Client: The target is a death domain-containing protein from Amphimedon queenslandica: MATNPEELKRAFDRELNITDFRLVWEKAGVLAGRWDSIGILLGISYKKLYEIESETKTARGCLQKVFDCWLSRNYDYKSHGVPTLRMLCNSIKSNSGGADLALAIEIAKEYAINLTSSGKATTSPVDTSSK

The starting nanobody is: QVQLQESGGGLVQAGGSLRLSCTTSGLTDSTYAASWFRQAPGEEREFVGAIDWSGSSTDYADSVKGRFTISRDNAKNTFYLQMNSLKTEDTAVYYCAARLGSYINPNLPPRYWGQGTQVTVSS

Here is the predicted structure of the unmutated complex.
Amino acid sequence: MATNPEELKRAFDRELNITDFRLVWEKAGVLAGRWDSIGILLGISYKKLYEIESETKTARGCLQKVFDCWLSRNYDYKSHGVPTLRMLCNSIKSNSGGADLALAIEIAKEYAINLTSSGKATTSPVDTSSK
Amino acid sequence: QVQLQESGGGLVQAGGSLRLSCTTSGLTDSTYAASWFRQAPGEEREFVGAIDWSGSSTDYADSVKGRFTISRDNAKNTFYLQMNSLKTEDTAVYYCAARLGSYINPNLPPRYWGQGTQVTVSS
């Protein structure tokens, strides 16, 4: 449907909500082993991450609850930004490991975005040194 | 229910070696990072070391580097602490711990804990 590169680029910056859970899970669910670091980079509080782990017994379930929390804006979105695919990819890119960077690049490429340079960065003191 | 159980504690002479084991149950459906902590009487619990799910990455407190080694055998739901060149200051209750996920995360405390095993190093 969206074959125009500019339409694809706008979709990368579309504000997401809970109805976009399946899209987010399809793109990033493979990262379940990194659920806690992704949650931190998305701006979910340490208290909420501890509660999430208490509610499930698997890393996969934890990441699902992280994405539910994120897409429901149950975090300081005024400081960290509203949910978008750009925000998700920047968080994945900031995580260590070459496989995580490659996934972020692959997702962005589906939307005609070249993620080889840092996107517009927030100067969050939590993790401004990530590659 | 998730349960962690330490074994292998005991009395050992300074300069000696001891191997602790931690057997997990209730985590077979998930990856987890594993860690060891210790606590001497009247002291706060302190980090000893951690190992990621695959066993490829480890982290150790400075006080034990080069003397202690963490390993794991995921097929047996067990991870280990090999303690060499033991000193009297290593005397403590040792706790194993786990956190869901595949990687060590120093920003979050472990969710699951064992009951502890006493290690006493005599001079």
């Amino acid at each position: 449907m969206a074959t125009n590169p500019e339409e694809l680029k706008r979709a990368f910056d579309r504000e997401l909500n809970i109805t976009d859970f399946r899209l987010v899970w399809e793109k990033a669910g493979v990262l379940a082993g990194r659920w806690d670091s992704i949650g931190i980079l998305l701006g979910i509080s340490y208290k909420k991450l501890y509660e999430i782990e208490s509610e499930t017994k698997t890393a996969r379930g934890c990441l699902q609850k992280v994405f539910d929390c994120w897409l429901s804006r149950n975090y300081d979105y005024k400081s960290h930004g509203v949910p978008t695919l750009r925000m998700l990819c920047n968080s994945i890119k900031s995580n260590s490991g070459g496989a995580d960077l490659a996934l972020a690049i692959e997702i962005a490429k589906e939307y005609a975005i070249n993620l080889t340079s840092s996107g517009k960065a927030t100067t969050s003191p939590v993790d401004t040194s990530s590659k | 229910q998730v349960q962690l159980q330490e074994s292998g504690g005991g009395l050992v002479q300074a300069g000696g070696s001891l191997r602790l084991s931690c057997t997990t149950s209730g985590l077979t459906d998930s990856t987890y990072a594993a860690s060891w902590f210790r606590q001497a009487p009247g002291e706060e619990r302190e980090f000893v070391g951690a190992i990621d799910w695959s066993g490829s990455s480890t982290d150790y407190a400075d006080s034990v580097k080069g003397r202690f080694t963490i390993s794991r055998d995921n097929a047996k739901n067990t991870f280990y602490l090999q303690m060499n060149s033991l000193k009297t200051e290593d005397t403590a209750v040792y706790y194993c711990a786990a956190r869901l996920g595949s990687y060590i995360n120093p920003n979050l405390p472990p969710r699951y804990w064992g009951q502890g095993t006493q290690v006493t190093v005599s001079s």

How does it sit?

Consultant: Mainly on its CDR3. Numbering each chain sequentially, binder R99 forms salt bridges with target D36 and E53, and L100 lies against target E53, K57 and T58. Binder S102, Y103 and N105 meet the target's G33 to D36 stretch, L108 rests on target I40, Y46 and L49, and R111 reaches target Y50, E53 and S54. From CDR1, S30 contacts target T58 and A59. All structures here are modelled, and the effects on binding are computed from them rather than measured.

Client: What do the swaps S102D and N107M do in the first round?

Consultant: They are predicted to boost binding, and become the working design. Binder D102 keeps serine's backbone hydrogen bond to target G33. N107 only grazed target I40 and Y46, whereas M107 settles against I40. A nonpolar chain plausibly suits that patch, though the two effects can't be separated.

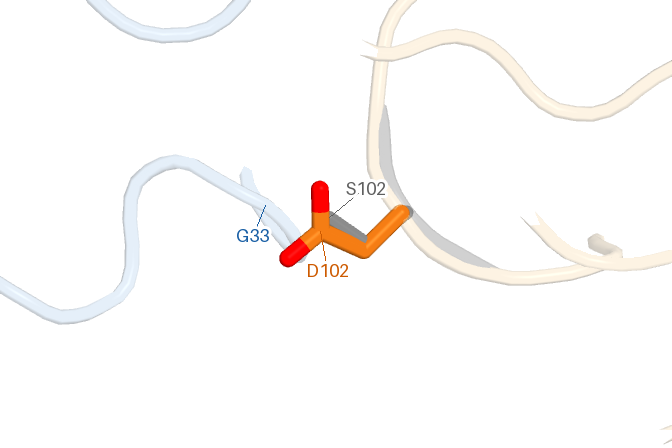
S102D is shown beside target G33, with the old side chain gray, the new one orange and the target blue. Dashes in these pictures mark polar contacts in a single prediction; the text goes by what most predictions agree on, which may be fewer bonds.

Client: What about P110Q with R111Q?

Consultant: That pair is computed to be strongly unfavorable, so it is dropped. Binder P110 only brushed target Y50, while R111 lay along Y50, E53 and S54. The variant has no reliable placement, so I can only infer that losing proline's rigidity may loosen the loop.

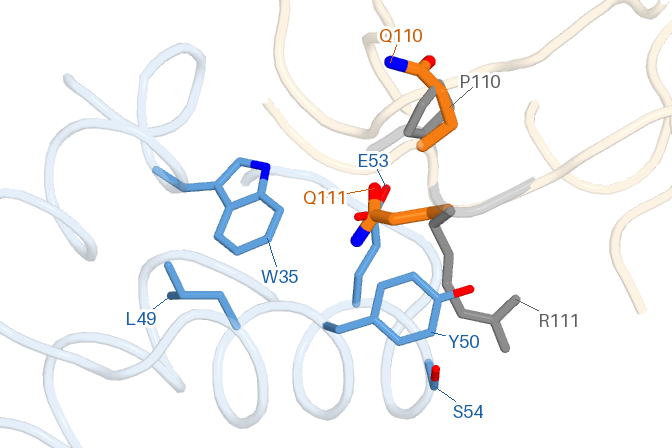
P110Q and R111Q are overlaid on the earlier pose near target Y50, E53 and S54.

Client: And G101P with P110I?

Consultant: These are predicted to destabilize the complex greatly, and neither stays. Binder G101 made only glancing contact with target G33, W35 and A59, but glycine permits backbone shapes that proline cannot adopt. No trustworthy pose emerges; either swap could distort CDR3.

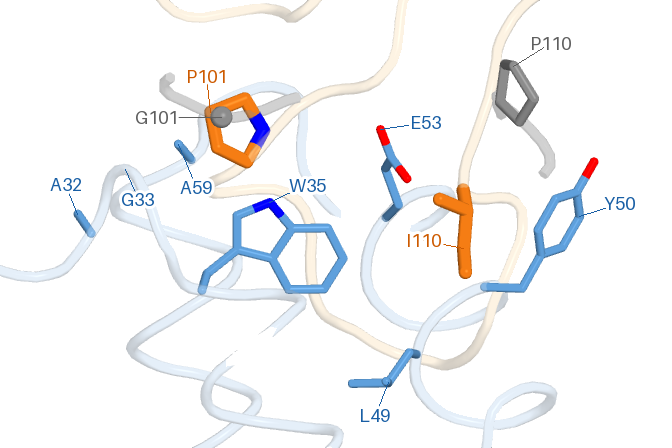
G101P and P110I are laid onto the earlier pose near target G33, W35, Y50 and A59.

Client: How do S30T and R111Y fare?

Consultant: They are computed to be about neutral, leaving the working design unchanged. Binder T30 preserves serine's contacts with target T58 and A59. Y111 covers the same target residues as arginine, without the hydrogen bond to S54. Elsewhere, binder L108 gains contact with target D36, while R99 loses its salt bridge to target E53, so gains and losses may cancel.

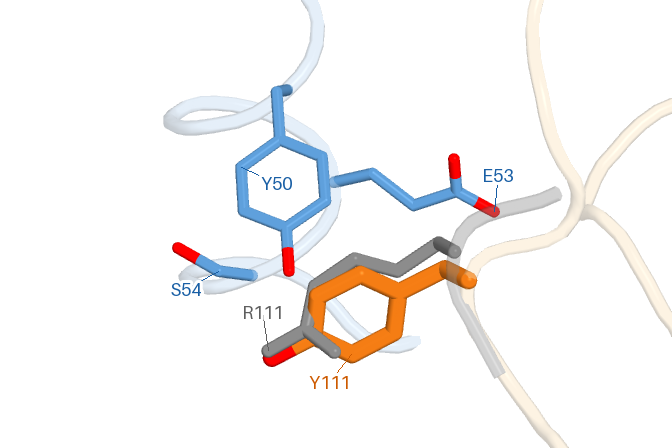
R111Y appears with target Y50, E53 and S54.

Client: Suppose the swaps are Y103R and Y112R?

Consultant: Together they are predicted to stabilize the complex, and both join the working design. Binder Y103 rested on target G33 and R34. R103 stays against R34 despite their like charges, adding a salt bridge to target D100 and a hydrogen bond to the S96 backbone. Where Y112 hardly engaged, R112 hydrogen-bonds to the backbone of target E53 and T56 and pairs with E53's charge. Binder D102 also gains a salt bridge to target R34, though R111 loses its bond to target S54. Better charge pairing is a likely explanation.

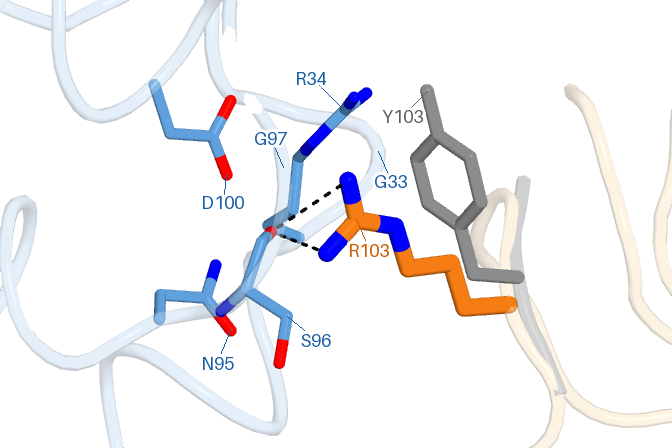
Y103R is shown among target G33, R34, S96 and D100.

Client: What comes of L100A and P109I?

Consultant: They are predicted to diminish binding sharply and are set aside. Binder L100 nestled among target E53, K57, T58 and C62, and P109 leaned on target Y50. The new contacts are uncertain, but alanine would probably leave a gap, and isoleucine may reshape the loop.

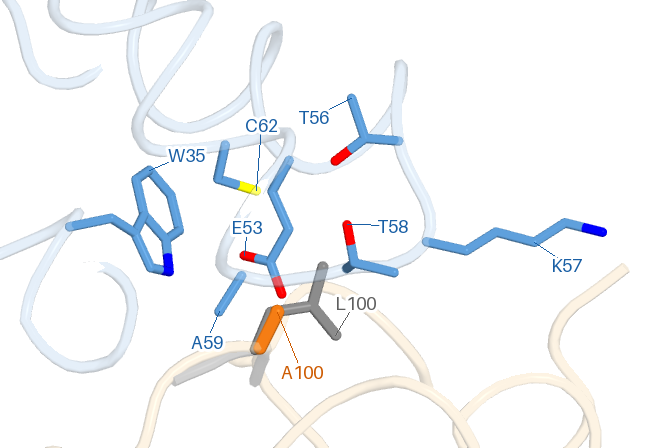
L100A is superimposed on the earlier pose beside target E53, K57, T58 and C62.

Client: And a round with L108F and R112Y?

Consultant: The result is computed to be unfavorable, so the working design stands. Binder F108 touches target I40, Y46 and L49, just as leucine did. Y112 keeps the hydrogen bond to the target's T56 backbone but loses both of arginine's links to E53. That loss seems the likelier cause, although it isn't isolated.

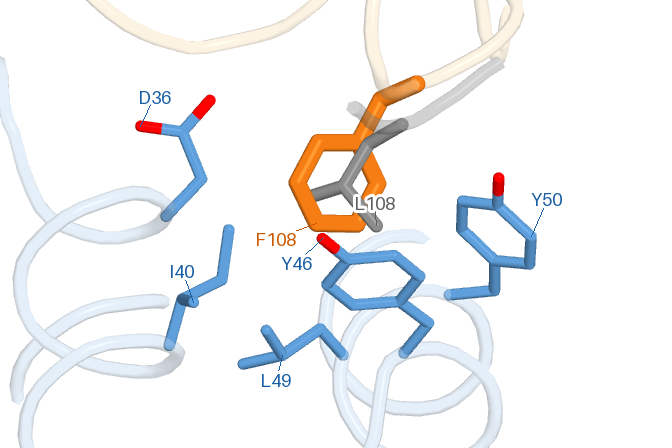
L108F is drawn with target I40, Y46 and L49.

Client: How about R103L with R112G?

Consultant: This is predicted to destabilize the complex severely and is not kept. The binder's arginines reached target D100 and E53, and neither leucine nor glycine can replace those salt bridges. That may be why the variant finds no convincing pose.

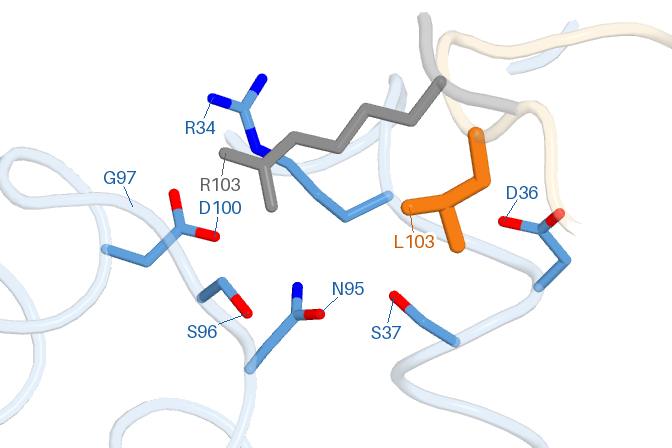
R103L is placed on the earlier pose near target R34, S96 and D100.

Client: What happens with S30E and R99N?

Consultant: They are computed to be highly unfavorable, so both are discarded. Binder S30 hydrogen-bonded to the target's A59 backbone, and R99 bridged target D36 and E53. The new arrangement is unclear, but removing a positive charge and adding a negative one probably suits this acidic site poorly.

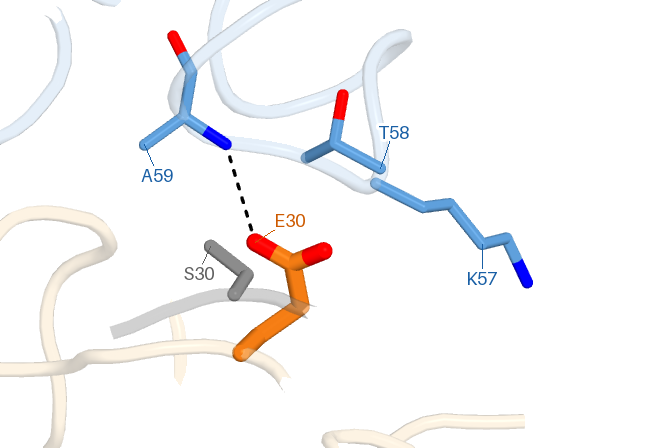
S30E is shown next to target K57, T58 and A59.

Client: And R99Y together with L108Q?

Consultant: These are predicted to diminish binding greatly, and the working design holds. With no dependable pose, I can only reason from chemistry: tyrosine lacks R99's charge for target D36 and E53, and glutamine brings a polar group where L108 met the target's hydrophobic I40, Y46 and L49.

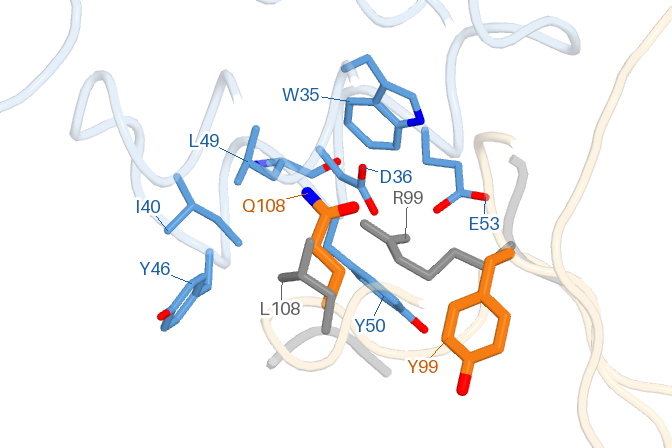
R99Y and L108Q are overlaid on the earlier pose with target D36, I40, Y46, L49 and E53.

Client: What do M107Y and R111N give?

Consultant: The pair is computed to be favorable and is carried forward. Binder M107 was by now resting on target Y46, and the broader Y107 ring covers both I40 and Y46. N111 gives up arginine's contact with target S54, but stays against Y50 and E53 and hydrogen-bonds to the Y50 backbone. Fuller packing, the new bond or both could account for the gain.

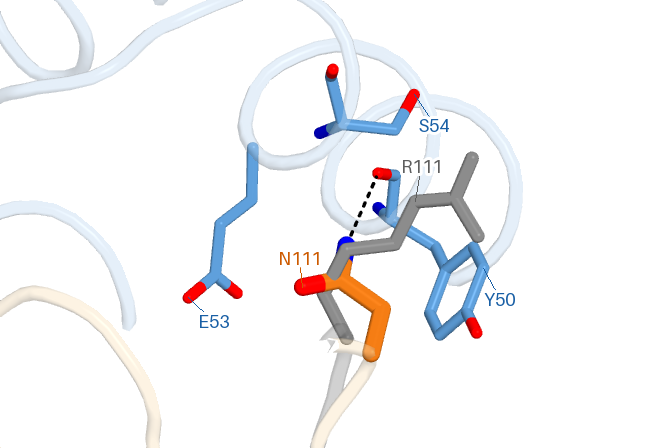
R111N appears beside target Y50, E53 and S54.

Client: What about L100E and D102Y?

Consultant: They are predicted to destabilize the complex markedly, and neither is adopted. The variant cannot be placed with confidence. Glutamate would put a negative charge where binder L100 lay against target E53, and tyrosine would forfeit D102's salt bridge to target R34.

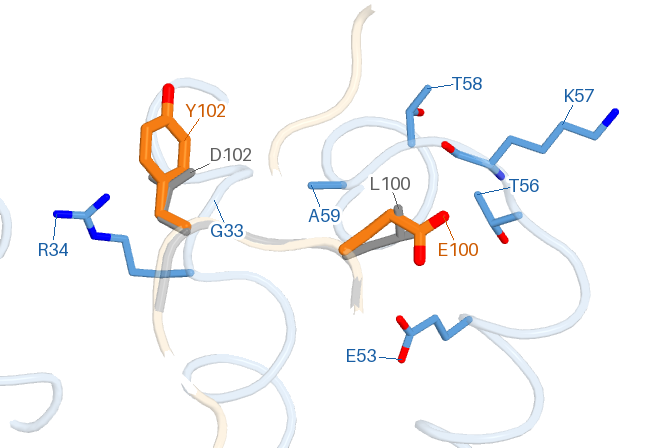
L100E and D102Y are laid onto the earlier pose near target G33, R34, E53 and K57.

Client: How does R99K with R112H compare?

Consultant: It is predicted to diminish binding, so both arginines stay. Binder K99 still bridges target D36 and E53, but H112 scarcely reaches target E53 and T56, losing arginine's hydrogen bonds to their backbone. Binder R103 also loses its links to target N95 and D100. These losses may matter more than the lysine itself.

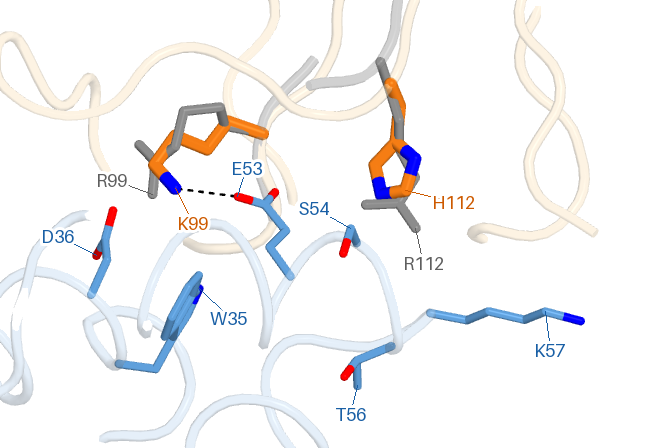
R99K and R112H are shown with target D36, E53 and T56.

Client: And T31L with G101H?

Consultant: That combination is computed to be very unfavorable and is left behind. Binder T31 and G101 both just skimmed target G33 and A59, and no credible new pose emerges, so contacts explain little. As with proline earlier, position 101 may lack the room or backbone geometry for a larger residue.

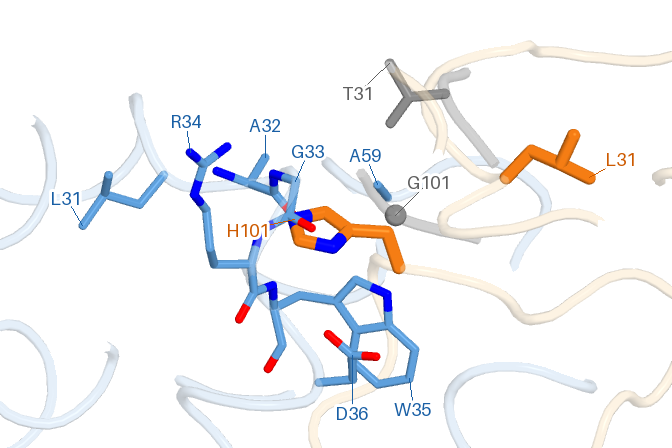
T31L and G101H are superimposed on the earlier pose by target G33, W35 and A59.

Client: What follows from L27F and D102W?

Consultant: They are predicted to diminish binding steeply, and are not retained. Binder F27, like leucine, only grazes target K57. W102 keeps the backbone bond to target G33 and spreads over target L31 and R34, but aspartate's salt bridge is gone. Binder S30 also lets go of target T58 and A59, and R103 no longer rests on target R34, suggesting that the added bulk shifts the interface.

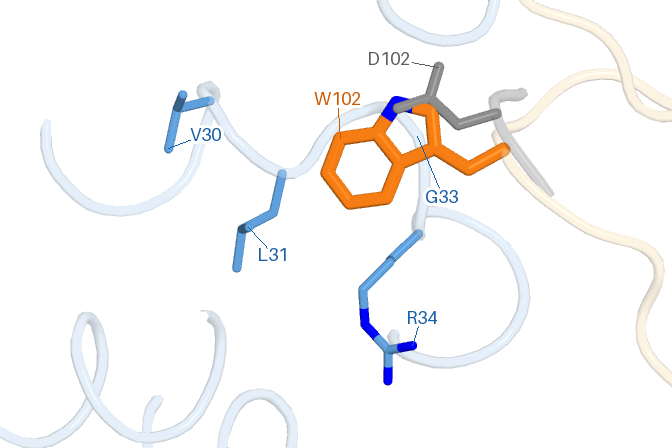
D102W is drawn beside target V30, L31, G33 and R34.

Client: Which design comes out best overall?

Consultant: The one carrying S102D, Y103R, N107Y, R111N and Y112R relative to the start: QVQLQESGGGLVQAGGSLRLSCTTSGLTDSTYAASWFRQAPGEEREFVGAIDWSGSSTDYADSVKGRFTISRDNAKNTFYLQMNSLKTEDTAVYYCAARLGDRINPYLPPNRWGQGTQVTVSS

It is computed to be far more favorable than the starting nanobody, with a confidently modelled interface.

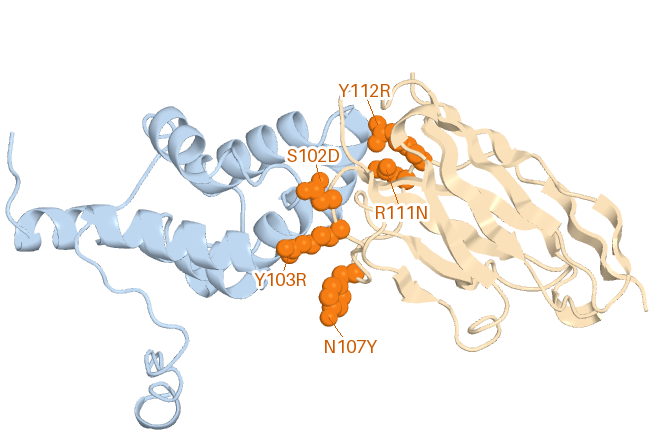
The whole final complex shows the target in pale blue and the binder in pale orange, with side chains that differ from the start as orange spheres.

Client: So what does this target want from a binder?

Consultant: The predictions favor a CDR3 that matches the target's charges: arginine at 99 for target D36 and E53, aspartate at 102 for target R34, and arginine at 103 for target D100. Arginine at 112 adds hydrogen bonds to the target's E53 and T56 backbone.

They also favor leucine at 100 against target K57 and T58, and tyrosine at 107 with leucine at 108 over the target's I40, Y46 and L49 patch. Asparagine at 111 suits target Y50, and a small hydroxyl side chain at 30 fits beside target T58 and A59.

They argue against removing those charges, shrinking L100, putting polar groups at 100 or 108, placing aromatics at 102, or replacing G101, P109 and P110, which probably shape the loop. Since the swaps came in pairs, each single-position preference remains an inference.